# Fitting a nanobody to an acyl carrier protein

Let's begin with a serine at the start of a helix. In bacterial acyl carrier proteins, the family of our target, this conserved residue holds the phosphopantetheine arm that ferries acyl chains.

Here is the target: MMSLEQVFANALGIELATVNDALAYNSIPQWDSVAHMGLIAQLEDAYGMLLDTDDIIDMSSVGKAREILAKYDVVL

And here is the starting binder, a nanobody: QVQLQESGGGLVQAGGSLRLSCAASGNIFSFNVMGWYRQAPGKEREFVAGINRRRSVYADSVKGRFTISRDNAKNTVYLQMNSLKPEDTAVYYCAAFSFPLREYYWGQGTQVTVSS

The predicted pose of the binder on its target:
């Protein structure tokens, strides 16, 4: 199973070493609104689940993504 | 209140093309992104394509075949679907999201059926 950091790095096209829980939506140019939609799709595929629309909108950082995915029983 | 209405669906032969439209009845400039999702019978909803003011993103399954575009003067987003395959058969939904305002809207869907 791919780590959460690796999924983010792949989806956003950024270096793994720059991914940490503080990384946030719109804090870097690579994580804009369309990248977010692609990221959500890659997270859903990587962990075999579908996010509710509210959770899609609420996923404002890598740390927040970790909290949200725990709701879906994703073990990170 | 924003309403989204899809149109342009229908029956088409494999290898054919369709152009979907999503007309917004309100001010879409407040949205950060608009896009298309689809849901085939007995399957989960999946992302197809998204567009913001700068660029577009596509699901791997449609890259090179589908093109999303936007006409801000008409408050309309388009999905040009070329080289259609039977597996593209689905109800296609338009969506709009505003992340700062925590708003989202979904259209009611338009059926696309691709026959072999």
């Amino acid at each position: 199973m791919m780590s959460l950091e690796q999924v983010f790095a792949n989806a956003l096209g950024i270096e793994l070493a720059t991914v940490n829980d503080a990384l946030a939506y719109n804090s870097i140019p690579q994580w804009d609104s369309v990248a977010h939609m692609g990221l959500i799709a890659q997270l859903e595929d990587a962990y075999g689940m579908l996010l509710d629309t509210d959770d899609i909108i609420d996923m404002s950082s890598v740390g927040k993504a970790r909290e949200i995915l725990a709701k879906y029983d994703v073990v990170l | 209140q924003v309403q989204l209405q899809e149109s342009g669906g229908g029956l088409v032969q494999a290898g054919g093309s369709l152009r979907l439209s999503c007309a917004a009845s309100g001010n879409i400039f407040s949205f950060n992104v608009m896009g298309w999702y689809r849901q085939a019978p007995g399957k989960e909803r999946e992302f197809v394509a998204g567009i913001n003011r700068r660029r577009s993103v596509y699901a791997d399954s449609v890259k090179g075949r589908f093109t999303i575009s936007r006409d801000n003067a008409k408050n309309t987003v388009y999905l040009q679907m070329n080289s259609l395959k039977p597996e593209d058969t689905a109800v296609y939904y338009c969506a709009a999201f505003s992340f700062p305002l925590r708003e989202y809207y979904w259209g009611q869907g338009t059926q696309v059926t691709v026959s072999s």

We number each chain sequentially, without an antibody numbering scheme. The serine is target S33, flanked by an acidic D32 and a hydrophobic V34. The site continues along the helix through M37 to E44, and across to T53, I57 and D58.

Every structure and every effect on binding here comes from computation, not experiment. Each trial modifies the best design so far, the incumbent, and its replacements carry forward only if it beats that design.

## 1. Positions 52, 55 and 97

We start with three binder replacements: N to T at position 52 and R to Y at position 55, both in CDR2, and F to Y at position 97 in CDR3. N52 hydrogen-bonds to target D32 and S33, R55 forms a salt bridge with target D32, and both lean on target V34. F97 lies against target M37, T53 and I57.

Predicted affinity is about the same, so the incumbent stays. The nanobody docks differently, however: T52 meets target M37, Y55 meets M37 and I56, and Y97 meets V34 and A35. This tie therefore says little about each replacement in the original pose.

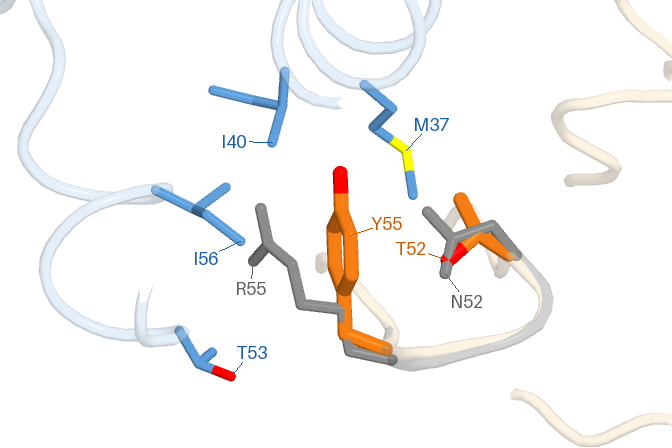
R to Y at position 55 and N to T at position 52 near target M37, I40, T53 and I56, with the old binder laid onto the new pose, old side chains gray, new ones orange and target residues blue. Only one of the repeated predictions is pictured each time, with dashes for its possible hydrogen bonds; some don't hold up in repeat predictions, and the text doesn't count them.

## 2. Position 55

Next comes R to W at position 55, alone. The arginine pairs its charge with target D32 and rests on V34.

Computed binding goes down, and the variant has no reliable placement. Tryptophan is bulky and neutral, so losing the salt bridge is a plausible cause.

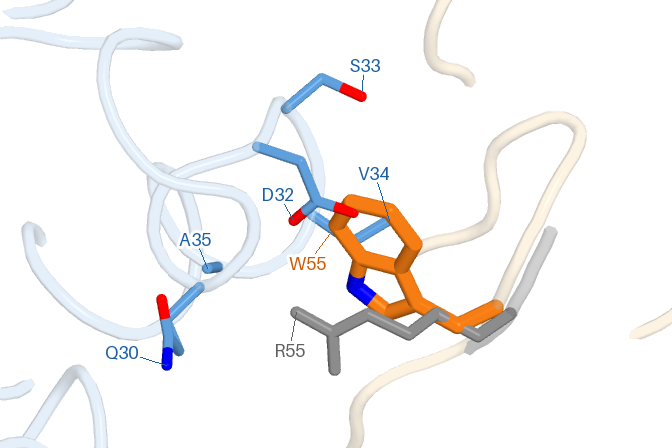
R to W at position 55, laid onto the earlier pose near target D32, S33 and V34.

## 3. Positions 54, 97 and 99

Now we make R to Y at position 54, F to N at position 97 and F to D at position 99. Binder R54 forms another salt bridge with target D32. F97 covers target M37, T53 and I57, while F99 touches Y25, S33, H36 and I57.

The predicted effect is neutral, and the incumbent remains. Y54 and N97 hold no lasting contacts, and D99 only grazes target Y25. The pose shifts, with framework Y37 gaining a hydrogen bond to the backbone of target M37 and F47 reaching target G38. Those gains may offset the lost aromatic contacts.

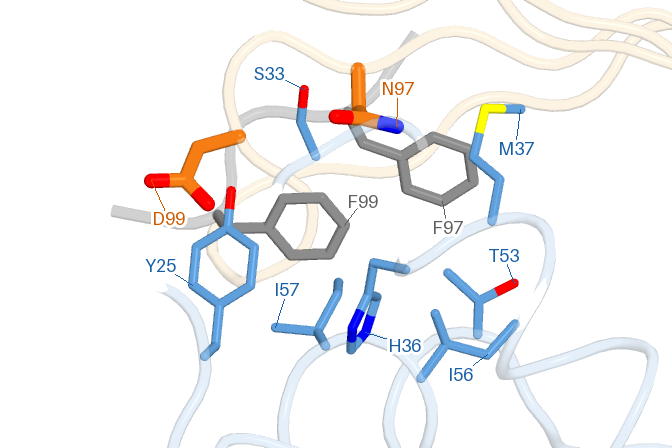
F to D at position 99 and F to N at position 97, with target Y25, H36, M37 and I57.

## 4. Position 32

In CDR1 we try N to Y at position 32. The asparagine makes a backbone hydrogen bond to target S33.

This variant is expected to be a weaker binder. Its pose is uncertain, so we can only suspect that a large ring fits poorly beside the serine.

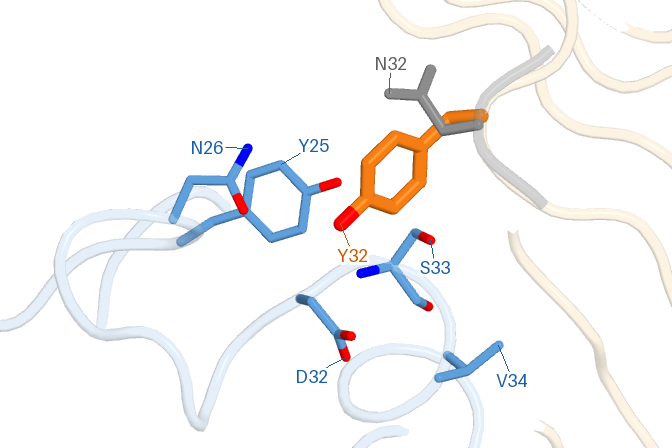
N to Y at position 32, laid onto the earlier pose near target Y25, D32 and S33.

## 5. Position 99

Here the replacement is F to S at position 99, where the ring spans target Y25, S33, H36 and I57.

Predicted affinity is lower, and no convincing pose emerges. Serine is probably too small to cover that patch. Aspartate here was tolerated in trial 3, but with two other replacements and a shifted pose.

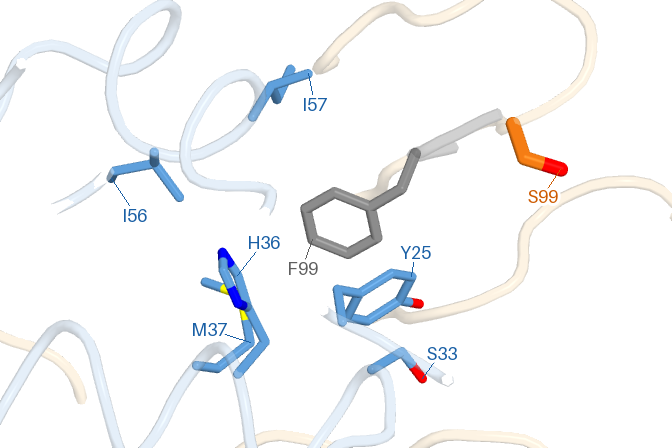
F to S at position 99, laid onto the earlier pose near target Y25, S33, H36 and I57.

## 6. Position 55

Consider R to M at position 55, again replacing the arginine that touches target D32 and V34.

The replacement is expected to hurt, and it leaves the docking unresolved. Methionine is long and flexible like arginine but uncharged, which suggests that this pose needs the charge as well as the reach.

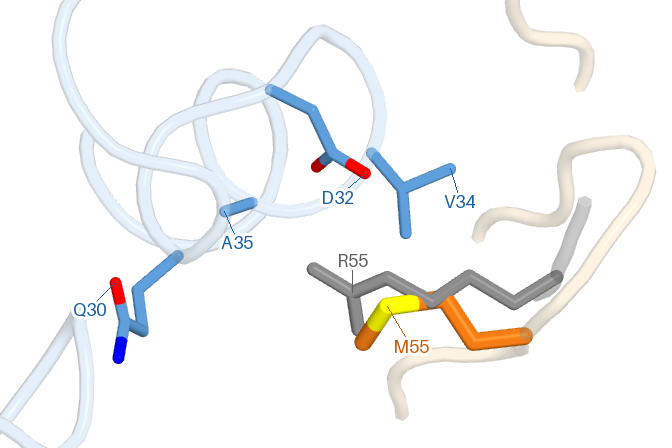
R to M at position 55, with target Q30, D32, V34 and A35.

## 7. Position 32

We return to CDR1 with N to D at position 32, the residue whose contact is a backbone hydrogen bond to target S33.

Computed binding goes up sharply, and this becomes the incumbent. The binder's new D32 makes the same bond, so the contacts don't explain the gain. One possibility is that its negative charge suits the start of the target helix, where backbone amides create a partial positive charge.

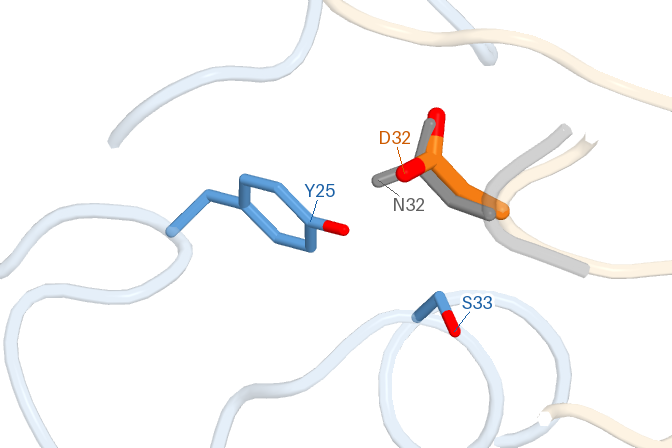
N to D at position 32, with target Y25 and S33.

## 8. Position 104

In CDR3 we make Y to G at position 104. The tyrosine lies against target T53, D54 and I57 and hydrogen-bonds to D54.

The predicted effect is positive, so we keep the glycine. It only brushes T53 and I57, but the framework adjusts. Binder Y37 gains a hydrogen bond to the backbone of target M37 and touches A41, which F47 releases, and binder E44 reaches target G48. Removing the ring may let the nanobody seat itself better.

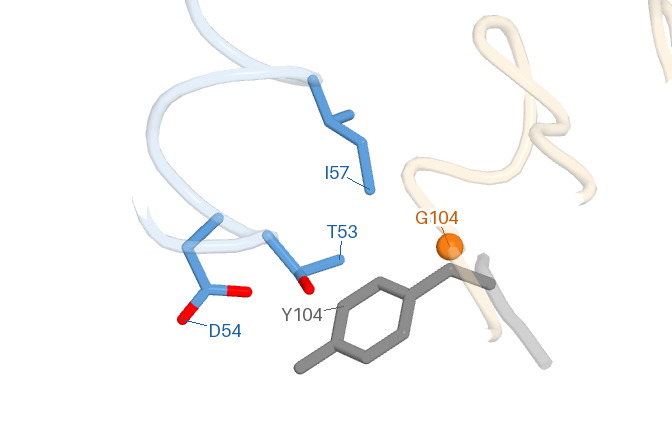
Y to G at position 104, with target T53, D54 and I57.

## 9. Positions 32, 52 and 104

This trial combines D to L at position 32, N to D at position 52 and G to E at position 104. Binder D32 bonds to target S33, N52 bonds to target D32 and S33, and G104 skims target T53 and I57.

Predicted affinity is much lower, with no dependable pose. The new acids could be repelled by target D32 and D54, and leucine removes the aspartate gained in trial 7. We cannot divide the loss among them.

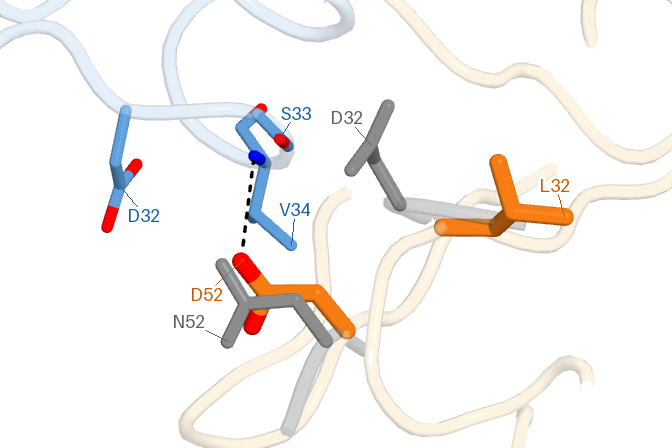
N to D at position 52 and D to L at position 32, with target D32, S33 and V34.

## 10. Positions 57, 101 and 102

Next are V to L at position 57, L to E at position 101 and R to K at position 102. Binder V57, in CDR2, touches target V34. In CDR3, L101 has no consistent partner, while R102 rests on target I57 and forms a salt bridge with D58.

The variant is expected to be a stronger binder, and all three replacements carry forward. L57 keeps the V34 contact, while K102 loses the salt bridge and only grazes target I57. E101 makes a backbone-to-backbone hydrogen bond with that isoleucine and sits against D58, despite their like charges. A better-placed loop may outweigh the repulsion, though no replacement is isolated.

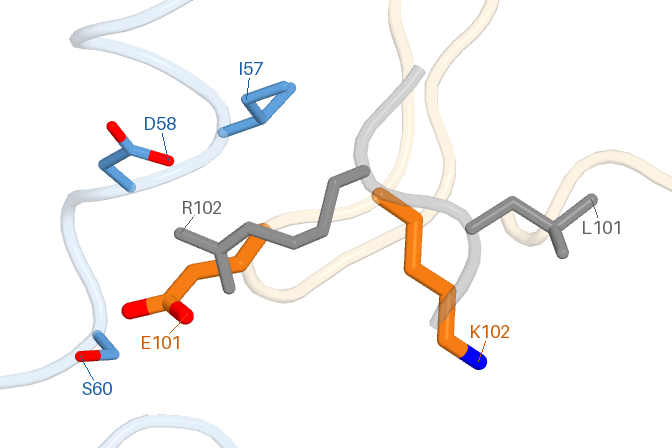
L to E at position 101 and R to K at position 102 near target I57, D58 and S60, with the old binder laid onto the new pose.

## 11. Positions 28, 34 and 53

We now make I to L at position 28 and M to V at position 34 in CDR1, plus R to A at position 53 in CDR2. Binder M34 lightly touches target M37, and the other two have no regular contact.

Computed binding goes up, giving us a new incumbent. The contacts are essentially unchanged and offer no explanation, though an indirect effect on loop shape is possible.

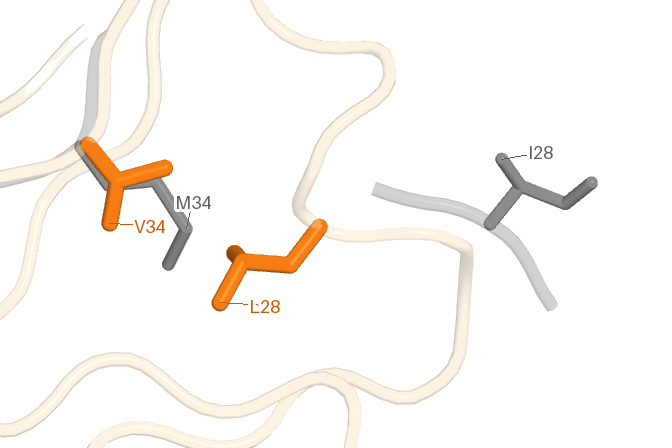
M to V at position 34 and I to L at position 28, with no target residue close enough to draw.

## 12. Position 50

Take G to D at position 50, a CDR2 glycine that just reaches target V34 and M37.

The predicted effect is strongly negative. The nanobody adopts another pose, in which D50 hydrogen-bonds to target T53. The original arrangement probably has no room for a charged side chain against those hydrophobic residues.

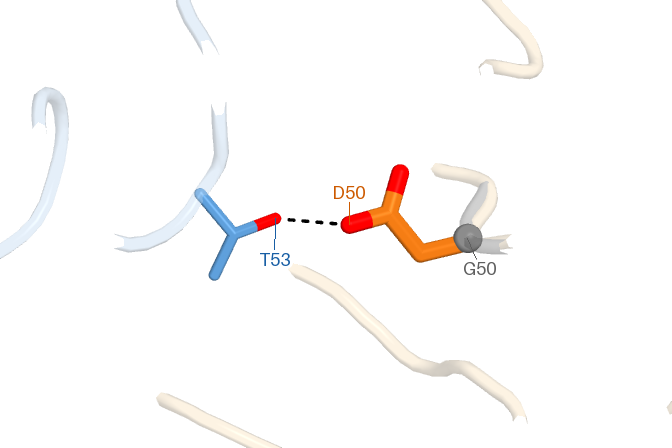
G to D at position 50 near target T53, with the old binder laid onto the new pose.

## 13. Position 103

Now comes E to L at position 103, in CDR3, where the glutamate has only a glancing contact with target I57.

Computed binding holds about level, and the incumbent stands. Leucine's contact is just as faint. Nearby, binder K102 gains a salt bridge with target D58, while E101 loses both its backbone bond and its like-charge encounter, and F99 leaves target I56. These changes may cancel.

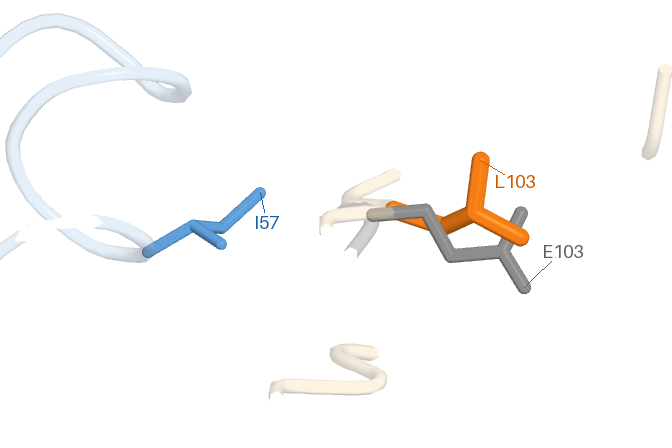
E to L at position 103, with target I57.

## 14. Position 52

We try N to T at position 52 by itself. The asparagine hydrogen-bonds to target D32 and S33 and touches V34.

This time predicted affinity is lower. Threonine keeps the V34 contact but loses both bonds, probably because its hydroxyl cannot match the amide's reach. The tie in trial 1 involved other replacements and another pose.

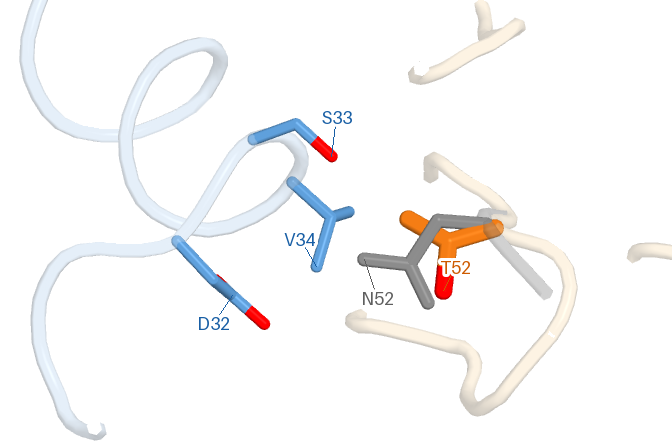
N to T at position 52, with target D32, S33 and V34.

## 15. Position 55

The replacement is R to F at position 55, where arginine still engages target D32 and V34.

We get what is expected to be a much weaker binder. The ring makes only marginal contact with either residue. As with tryptophan and methionine, a neutral side chain seems unable to make up for the salt bridge in this pose.

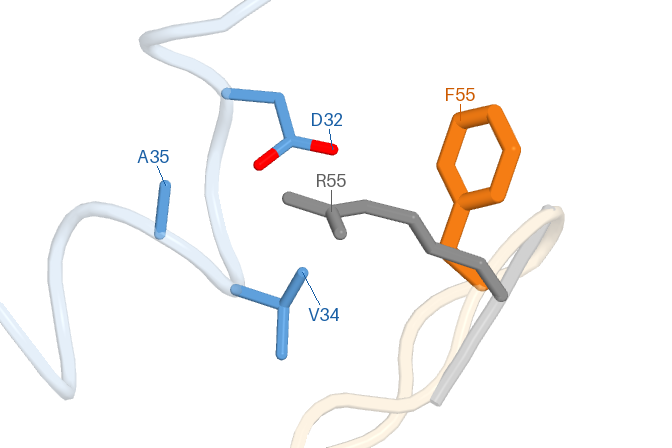
R to F at position 55, with target D32, V34 and A35.

## 16. Position 54

Next door we make R to I at position 54. In the incumbent, this arginine only skims target D32.

Predicted affinity hardly moves, so the arginine stays. Isoleucine finds no stable partner, but there was apparently little to lose. Neighboring arginines can have very different roles.

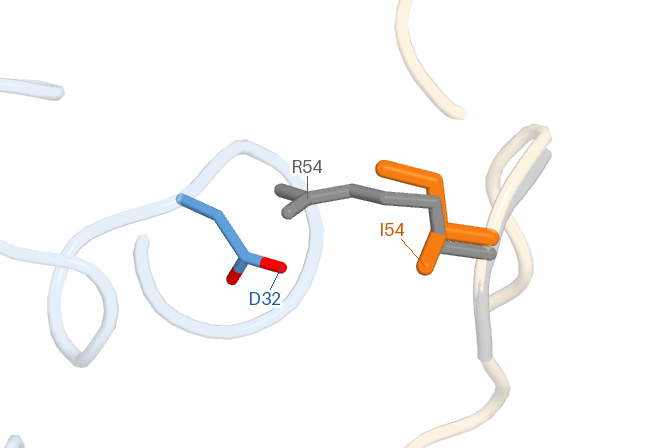
R to I at position 54, with target D32.

## 17. Positions 98, 101 and 104

In CDR3 we combine S to D at position 98, E to L at position 101 and G to Y at position 104. S98 grazes target I57, E101 bonds to its backbone and touches D58, and G104 brushes T53 and I57.

Computed binding falls steeply. D98 still grazes I57, L101 loses hold of the target, and Y104 recovers its old contacts, including the hydrogen bond to target D54. Binder K102 even gains a salt bridge with target D58, so added contacts are no guarantee. Two replacements reverse parts of earlier gains, which may explain the loss, but the new aspartate could also contribute.

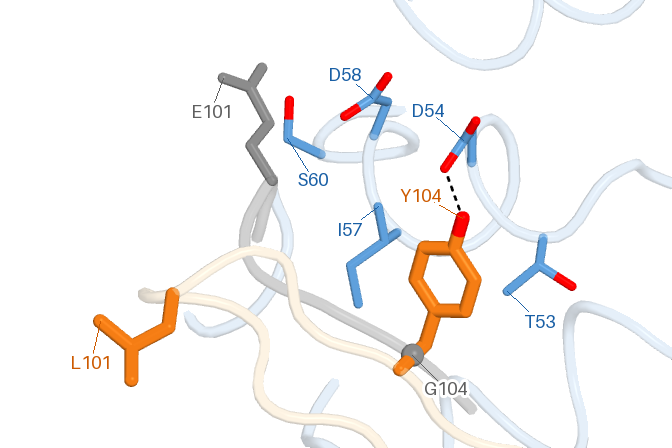
G to Y at position 104 and E to L at position 101, with target T53, D54, I57 and D58.

## 18. Positions 99, 101 and 104

Here we make F to Q at position 99, E to F at position 101 and G to Y at position 104. F99 covers target Y25, S33, H36, I56 and I57, E101 engages I57 and D58, and G104 skims T53 and I57.

Together they are expected to hurt badly. The pose changes: Q99 hydrogen-bonds to the backbone of target A11, F101 finds no lasting partner, and Y104 moves to target D32 and V34. The combination probably removes too much of what positions CDR3.

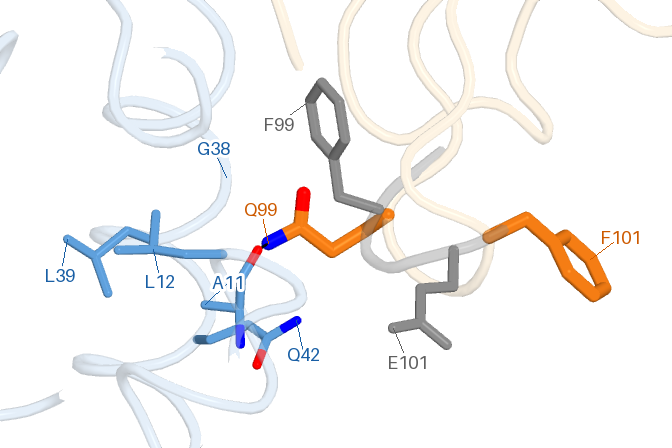
F to Q at position 99 and E to F at position 101 near target A11, L12, G38, L39 and Q42, with the old binder laid onto the new pose.

## 19. Position 52

We try N to H at position 52, replacing the amide that bonds to target D32 and S33 and touches V34.

Predicted affinity is far lower, and the variant cannot be placed with confidence. Histidine can form hydrogen bonds, but its larger ring probably cannot reproduce asparagine's geometry.

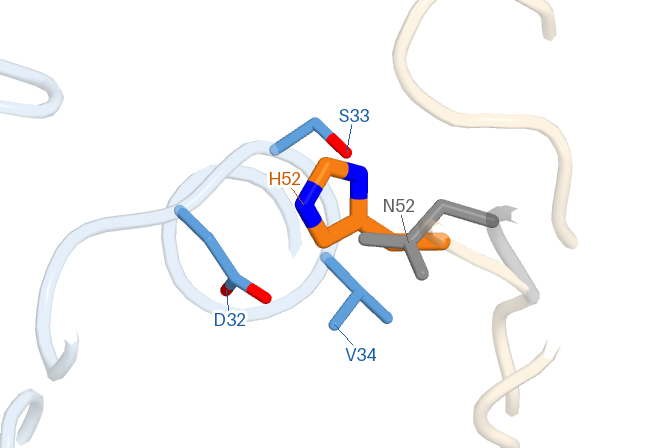
N to H at position 52, laid onto the earlier pose near target D32, S33 and V34.

## What this target wants

The overall best is the design from trial 11: QVQLQESGGGLVQAGGSLRLSCAASGNLFSFDVVGWYRQAPGKEREFVAGINARRSLYADSVKGRFTISRDNAKNTVYLQMNSLKPEDTAVYYCAAFSFPEKEGYWGQGTQVTVSS

It combines the replacements from trials 7, 8, 10 and 11. Its predicted affinity is far higher than that of the start, and its interface is modelled with confidence.

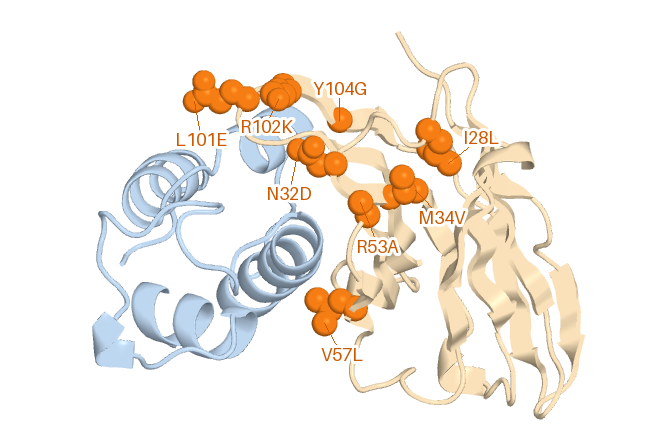
The whole final complex, with the target pale blue, the binder pale orange and side chains that differ from the start as orange spheres.

Around target D32 and S33, the predictions favor precisely placed polar groups on the binder: aspartate at position 32, asparagine at 52 and arginine at 55. Position 54 is more forgiving.

Beside them, the modelled interface is hydrophobic. Binder V33 and L57 cover target V34, while V33, Y37, F47 and F97 surround target M37. Binder F99 spans the patch from target Y25 to I57. At the edge, framework R45 pairs with target E44, and W106 hydrogen-bonds to target T53.

The predictions also favor room, with glycine at binder positions 50 and 104, and a CDR3 whose backbone meets target I57, although E101 improved the design only alongside other replacements. They argue against a neutral side chain at 55, threonine or histidine at 52, tyrosine at 32, aspartate at 50 and shrinking F99 to serine.